Client: What should I know about this nanobody and how it sits on its target, a YqzL family protein from Bacillus?

The target sequence is: MNSDSLKQEFIKEFVDDTILQMKEGAKQEFKGYVYLNGEFRKDSRIVEEQEVRDYIYQFWSSGTFSLWK

The starting nanobody sequence is: QVQLQESGGGLVQAGDSLRLSCTTSGSSFTILLMGWFRQAPGEEREFGASILRRGLTDYADSVKGRFTISRDNAKNTVYLQMNSLKAEDTAVYYCAADARRRYNPSLSDNYWGQGTQVTVSS

Consultant: All structures here are computer models, and every binding effect is predicted from them rather than measured. Numbering runs sequentially along each chain, without an antibody scheme.

The binder's CDR1 leucines, Leu32 and Leu33, meet the target's helical Phe10, with Leu32 also reaching Phe14. CDR2 lies along the same helical stretch, its arginines pairing with the target's Glu13, Asp16 and Asp17. CDR3 and framework Phe37 gather around Trp68 in the target's tail.

Each step mutates the parent sequence, meaning the best design so far, and is compared with it. Mutated residues are always the binder's, and the partners they touch are the target's.

Client: What happens with p.Gly35Val and p.Arg101Trp? Gly35 in CDR1 grazes Trp68, and Arg101 in CDR3 forms a salt bridge with Asp17.

Consultant: They bring a large predicted loss, with no reliable pose. Valine may crowd the space beside Trp68, and tryptophan cannot keep the salt bridge, but their effects can't be separated.

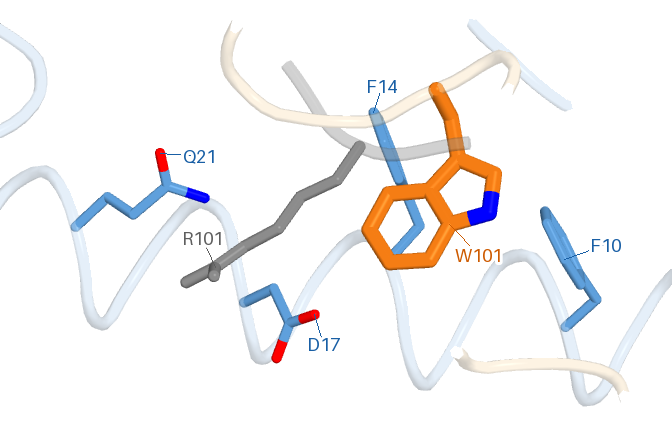
The p.Arg101Trp site near target Phe14 and Asp17, with the old side chain gray, the new one orange and target residues blue. Here and below, any dashes link polar atoms that lie close in one sampled model; the text goes by what most predictions agree on, which may be fewer bonds.

Client: And p.Leu56Arg with p.Asn110Val? Leu56 in CDR2 rests on Met1, Leu6 and Glu9; Asn110 in CDR3 touches Trp68 and hydrogen-bonds to its backbone.

Consultant: This is a predicted gain, and both mutations enter the parent sequence. Arg56 keeps the packing on Leu6 and Glu9 and hydrogen-bonds to Ser5, while Val110 lies against Trp68 and Lys69. Arginine's long chain and polar tip plausibly suit that mixed surface, though either mutation could be responsible.

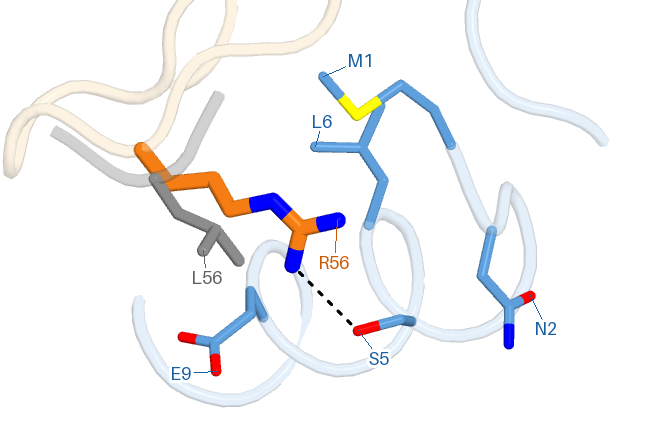
The p.Leu56Arg site with target Ser5, Leu6 and Glu9.

Client: What about p.Gly35Leu and p.Ser108Arg? Gly35 still skims Trp68, and CDR3's Ser108 hydrogen-bonds to the Lys69 backbone.

Consultant: The predicted loss is large, and the binder finds no convincing placement. Position 35 may again lack room, or arginine may sit poorly beside the positive Lys69.

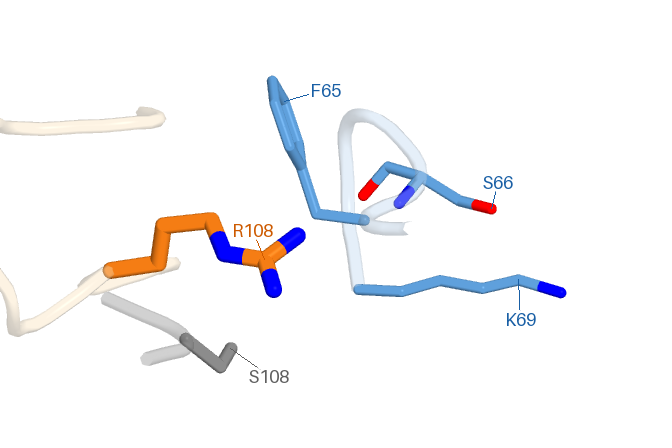
The p.Ser108Arg site with target Phe65, Ser66 and Lys69.

Client: Take p.Leu33Asn with p.Arg54Ser. Leu33 contacts Phe10, Leu67 and Trp68. Arg54 in CDR2 has a backbone hydrogen bond to Glu13 and a salt bridge to Asp16.

Consultant: Another large predicted loss follows, without a dependable pose. The pair puts a polar group into a hydrophobic cluster and removes a charge pair; either could be costly.

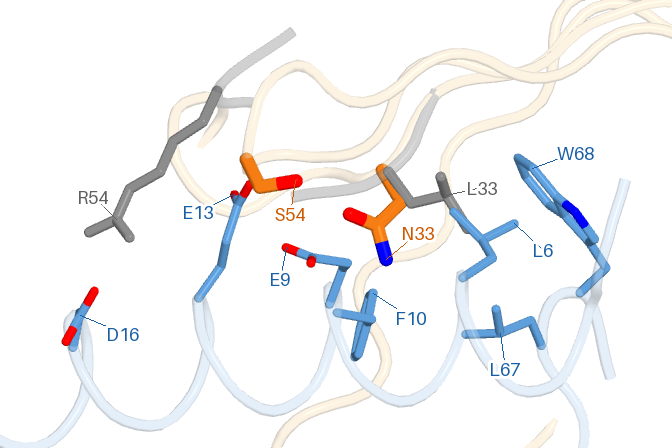
The p.Leu33Asn and p.Arg54Ser sites with target Phe10, Glu13, Asp16 and Trp68.

Client: How does p.Pro105Leu fare? That CDR3 proline nestles against Phe59, Trp60 and Phe65.

Consultant: It gives a large predicted loss. The pose shifts: Leu105 moves to Thr18, Gln21 and Gln28, with a backbone hydrogen bond to Glu29, and the binder's Leu32 leaves Phe10. Proline's rigid ring probably shapes the loop to fit the aromatic patch.

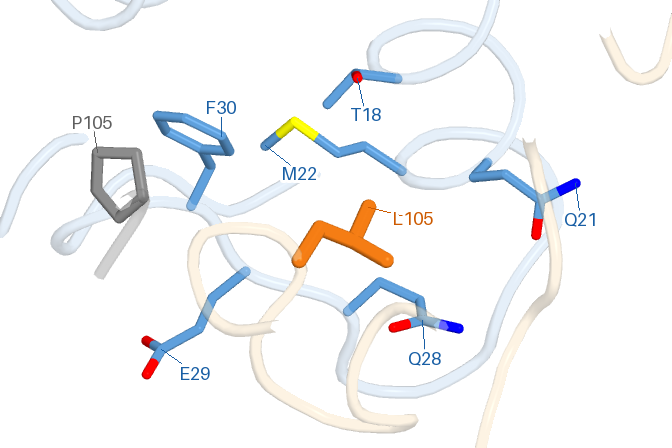
The p.Pro105Leu site with target Thr18, Gln21, Gln28 and Glu29.

Client: And p.Tyr103Phe, where the CDR3 tyrosine leans on Phe30 and Phe59?

Consultant: Predicted binding is essentially unchanged, so the parent sequence keeps tyrosine. Phe103 contacts Thr18, Gln21 and Lys27 instead, suggesting that neither the hydroxyl nor those particular partners matter much.

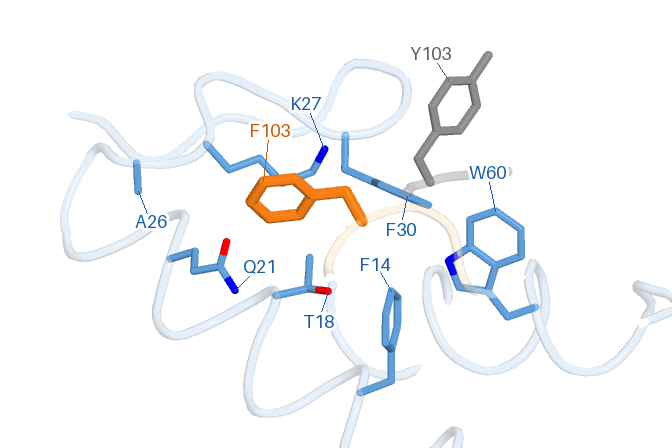
The p.Tyr103Phe site with target Thr18, Gln21, Lys27 and Phe30.

Client: Consider p.Leu32Ile with p.Arg100Tyr. Leu32 touches Phe10, Glu13 and Phe14. Arg100 in CDR3 lies on Phe10, Trp60 and Phe65 and hydrogen-bonds to the Ser66 and Lys69 backbones.

Consultant: Together they cause a large predicted loss and leave the pose uncertain. Isoleucine branches closer to the backbone and may fit worse, while tyrosine cannot copy arginine's flexible reach and multiple hydrogen-bond donors. This step doesn't distinguish the two.

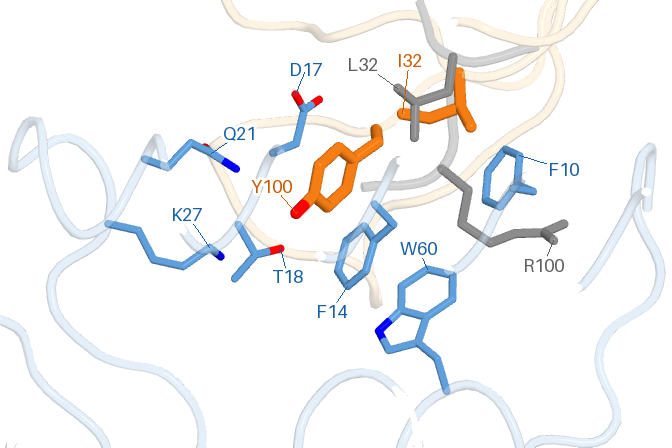
The p.Arg100Tyr and p.Leu32Ile sites with target Phe10, Phe14 and Trp60.

Client: What of p.Arg53Lys and p.Ser106Gln? Arg53 in CDR2 forms salt bridges with Glu13 and Asp17, and Ser106 in CDR3 just brushes Phe65.

Consultant: The parent sequence takes on both, following a predicted gain. Lys53 keeps the Asp17 salt bridge and has a backbone hydrogen bond to Glu13, while Gln106 reaches Trp60 and Phe65. Glutamine's extra length may help, but its share isn't isolated.

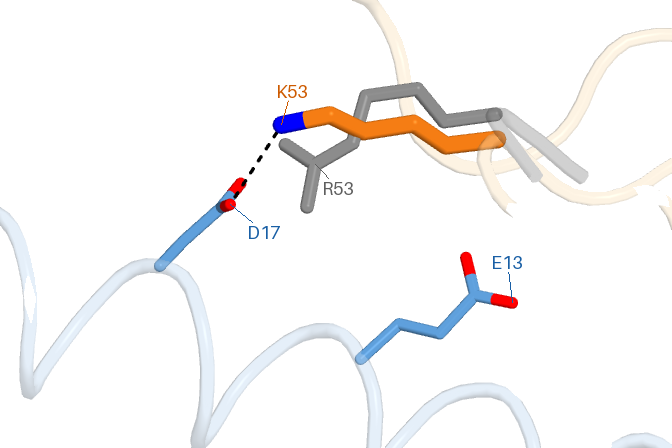
The p.Arg53Lys site with target Glu13 and Asp17.

Client: Does p.Thr30Ile matter? That CDR1 threonine has no consistent target contact.

Consultant: It yields a predicted gain and is carried forward. Ile30 settles on Phe14 and Asp17, and the binder's Arg100 also picks up Phe14. Covering that aromatic ring apparently outweighs the disappearance of the salt bridge from binder Lys53 to Asp17.

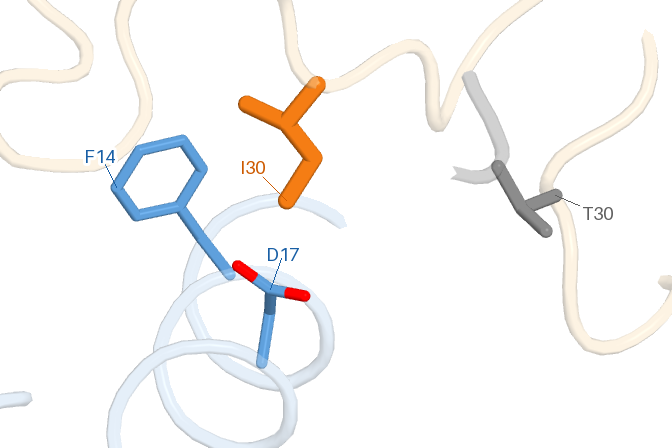
The p.Thr30Ile site with target Phe14 and Asp17.

Client: How about p.Ala96Val with p.Arg100Asn? Ala96 in CDR3 touches Trp68. Arg100 now lies on Phe10, Phe14 and Phe65 and bonds to the Ser66 backbone.

Consultant: A large predicted loss results, with no trustworthy pose. Valine may crowd Trp68, and asparagine is probably too short to span arginine's partners.

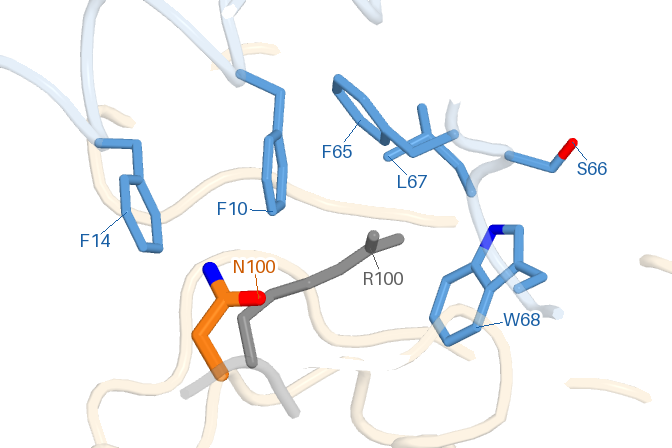
The p.Arg100Asn site with target Phe10, Phe14, Phe65 and Ser66.

Client: And p.Arg56Leu with p.Asp98Phe? Arg56 hydrogen-bonds to Ser5, lies on Leu6 and now forms a salt bridge with Glu9. Asp98 in CDR3 touches Trp68 and hydrogen-bonds to its backbone.

Consultant: The outcome is a large predicted loss, and no clear pose emerges. Leucine gives up arginine's polar bonds, but the starting design docked with Leu56. Suspicion therefore leans toward Phe98, which is bulky and has no side-chain group to bond with that backbone.

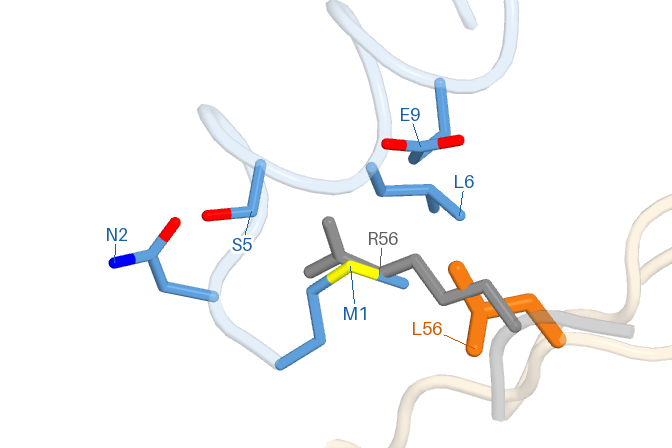
The p.Arg56Leu site with target Ser5, Leu6 and Glu9.

Client: What does p.Leu52Tyr do? This CDR2 leucine sits among Leu6, Glu9, Phe10 and Glu13.

Consultant: It produces a large predicted loss, even though Tyr52 keeps those neighbors and adds hydrogen bonds to Glu13 and the Glu9 and Phe10 backbones. The binder's Leu32 loses Glu13 and Phe14, and its Leu33 loses Phe10. The larger ring seems to pry CDR1 off the helix, at a cost the new bonds don't repay.

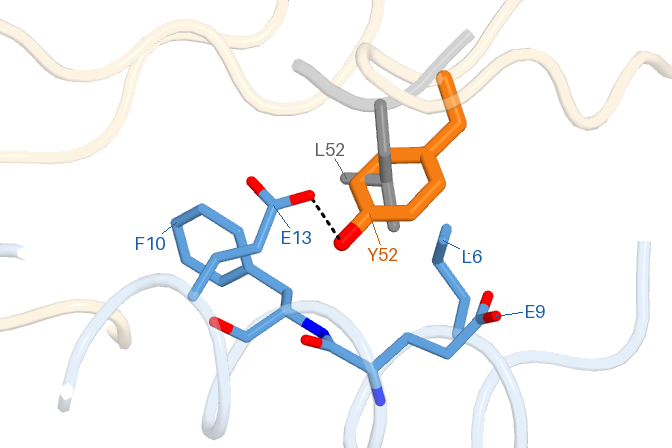
The p.Leu52Tyr site with target Leu6, Glu9, Phe10 and Glu13.

Client: What about p.Arg100Tyr alone, replacing the arginine that touches Phe10, Phe14, Phe65 and the Ser66 backbone?

Consultant: By itself it gives a large predicted loss and no credible pose. An aromatic ring seems a poor substitute for a chain that can lie among phenylalanines and still bond to the tail. This could also account for the earlier result with p.Leu32Ile, whose own effect stays unknown.

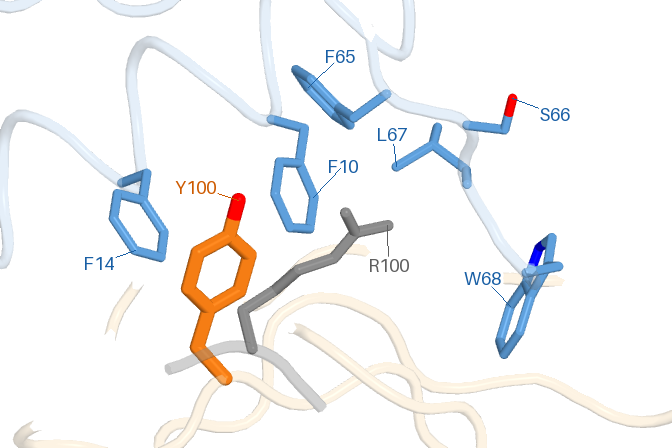
The p.Arg100Tyr site with target Phe10, Phe14, Phe65 and Ser66.

Client: And p.Lys53Arg with p.Asp58Ala? Lys53 has its backbone hydrogen bond to Glu13, while Asp58 in CDR2 hardly meets Leu6.

Consultant: The pair shows a large predicted loss, with the placement unresolved. The contacts don't explain it. Earlier designs accommodated Arg53, so Asp58 might support the binder's own structure, but that is conjecture.

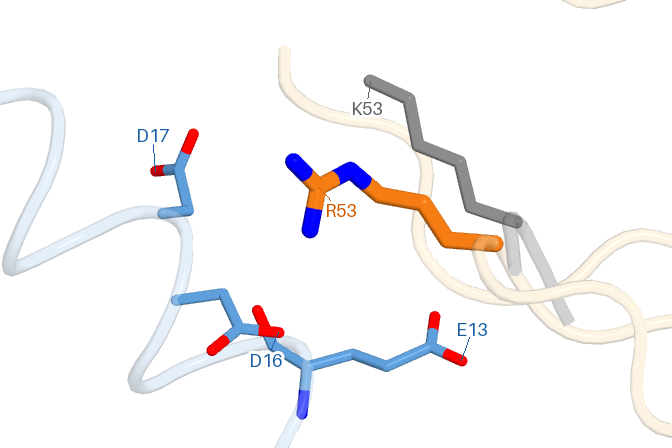
The p.Lys53Arg site with target Glu13, Asp16 and Asp17.

Client: Suppose we take p.Ala96Arg and p.Asp98Asn. Both original residues touch Trp68, and Asp98 bonds to its backbone.

Consultant: That is a large predicted loss. In a shifted pose, Arg96 touches Trp68 and bonds to the Leu67 backbone, while Asn98 trades Trp68 for Phe10. The binder's Ile30 and Leu32 both leave Phe14. Added bulk at 96 or the missing aspartate bond may reposition the tail and disturb the wider fit.

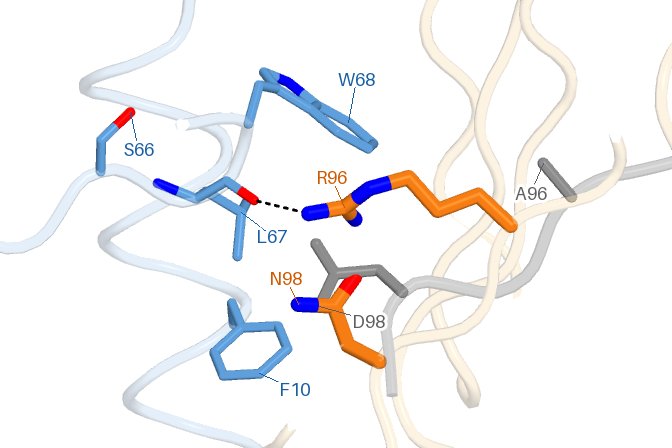
The p.Asp98Asn and p.Ala96Arg sites with target Phe10, Leu67 and Trp68.

Client: How do p.Arg102Lys and p.Pro105Asp fare? In CDR3, Arg102 rests on Gln21, and Pro105 now on Phe14 and Trp60.

Consultant: They incur a large predicted loss. Lys102 only skims Gln21 and Lys27, Asp105 moves to Phe30 and Lys31, and the binder's Ile30 loses Phe14. Given the leucine result at 105, removing proline is the likelier cause, though lysine may contribute.

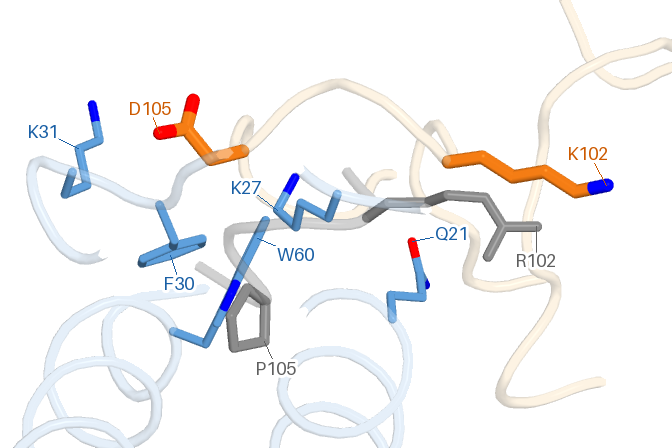
The p.Pro105Asp and p.Arg102Lys sites with target Gln21, Phe30, Lys31 and Trp60.

Client: And p.Arg102Tyr with p.Tyr103His? Arg102 has its Gln21 contact, and Tyr103 now only grazes Phe14, Lys27 and Trp60.

Consultant: Here the predicted loss is more moderate. Tyr102 spreads over Phe14, Thr18, Gln21 and Lys27 and hydrogen-bonds to Asp17, while His103 scarcely reaches Lys31. The binder's Arg100 loses Phe14, so Tyr102 may displace a better contact, but histidine's part is unknown.

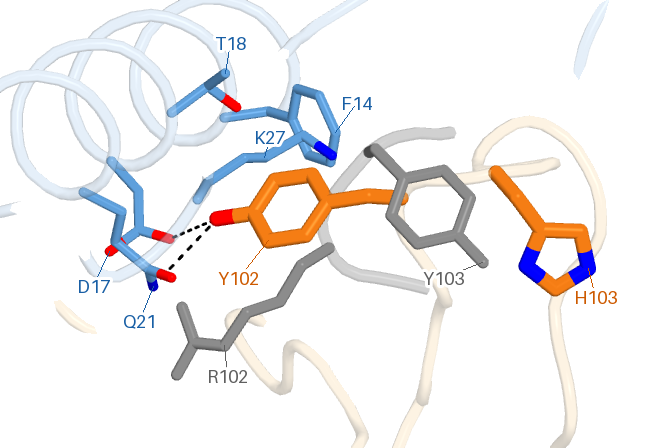
The p.Arg102Tyr and p.Tyr103His sites with target Phe14, Asp17, Thr18 and Gln21.

Client: What happens with p.Arg54Glu? Arg54 lies against Glu13, bonds to it through the backbone and pairs with Asp16.

Consultant: Reversing the charge brings a large predicted loss. Glu54 makes only a glancing contact with Glu9, and the binder's Leu52 loses Glu9 and Glu13. The acidic helix face probably repels glutamate, loosening CDR2.

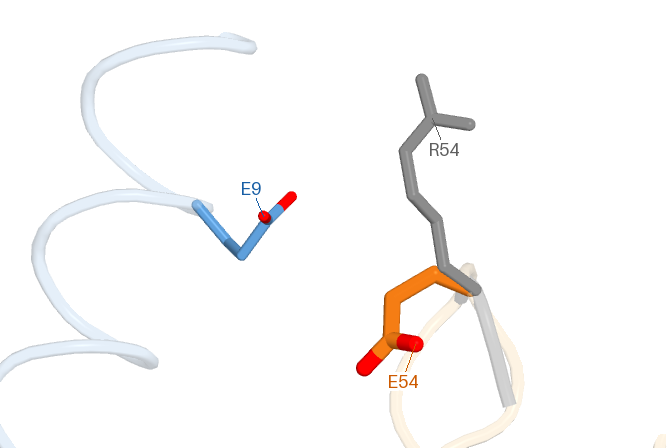
The p.Arg54Glu site with target Glu9.

Client: Which design comes out best overall?

Consultant: The one carrying p.Thr30Ile, p.Arg53Lys, p.Leu56Arg, p.Ser106Gln and p.Asn110Val. It shows a large predicted gain over the start, and its interface is modelled with confidence.

Its sequence is: QVQLQESGGGLVQAGDSLRLSCTTSGSSFIILLMGWFRQAPGEEREFGASILKRGRTDYADSVKGRFTISRDNAKNTVYLQMNSLKAEDTAVYYCAADARRRYNPQLSDVYWGQGTQVTVSS

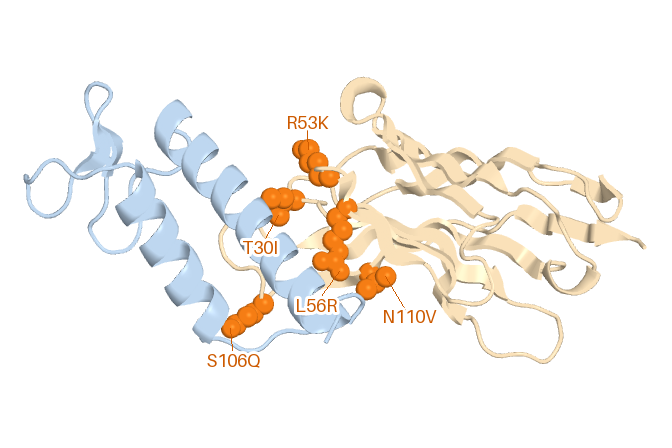
The final complex, with the target pale blue, the binder pale orange and side chains that differ from the start as orange spheres.

Client: So what does this target want from a binder?

Consultant: The predictions favor aliphatic side chains at binder positions 30, 32, 33 and 52, covering the target's Leu6, Phe10 and Phe14. Along the acidic helix face they favor positive CDR2 residues, with Arg54 pairing with the target's Asp16 and Arg56 with its Glu9.

In CDR3, they favor Arg100 linking the target's phenylalanines to its tail backbone, and Pro105 against its Phe14 and Trp60. The target's Trp68 is held by binder Leu33, Phe37, Ala96, Asp98 and Val110, with aspartate supplying a hydrogen bond to the tryptophan's backbone. Binder Lys53, Gln106 and Val110 belong to the favored design, though each arrived in a pair.

The predictions argue most directly against tyrosine at binder position 52 or 100, negative charge at 54 and replacing Pro105. Extra bulk at 35 or 96 also looks risky, on evidence from paired mutations only. New contacts tend not to help when they pull the binder away from the target's Phe10 and Phe14.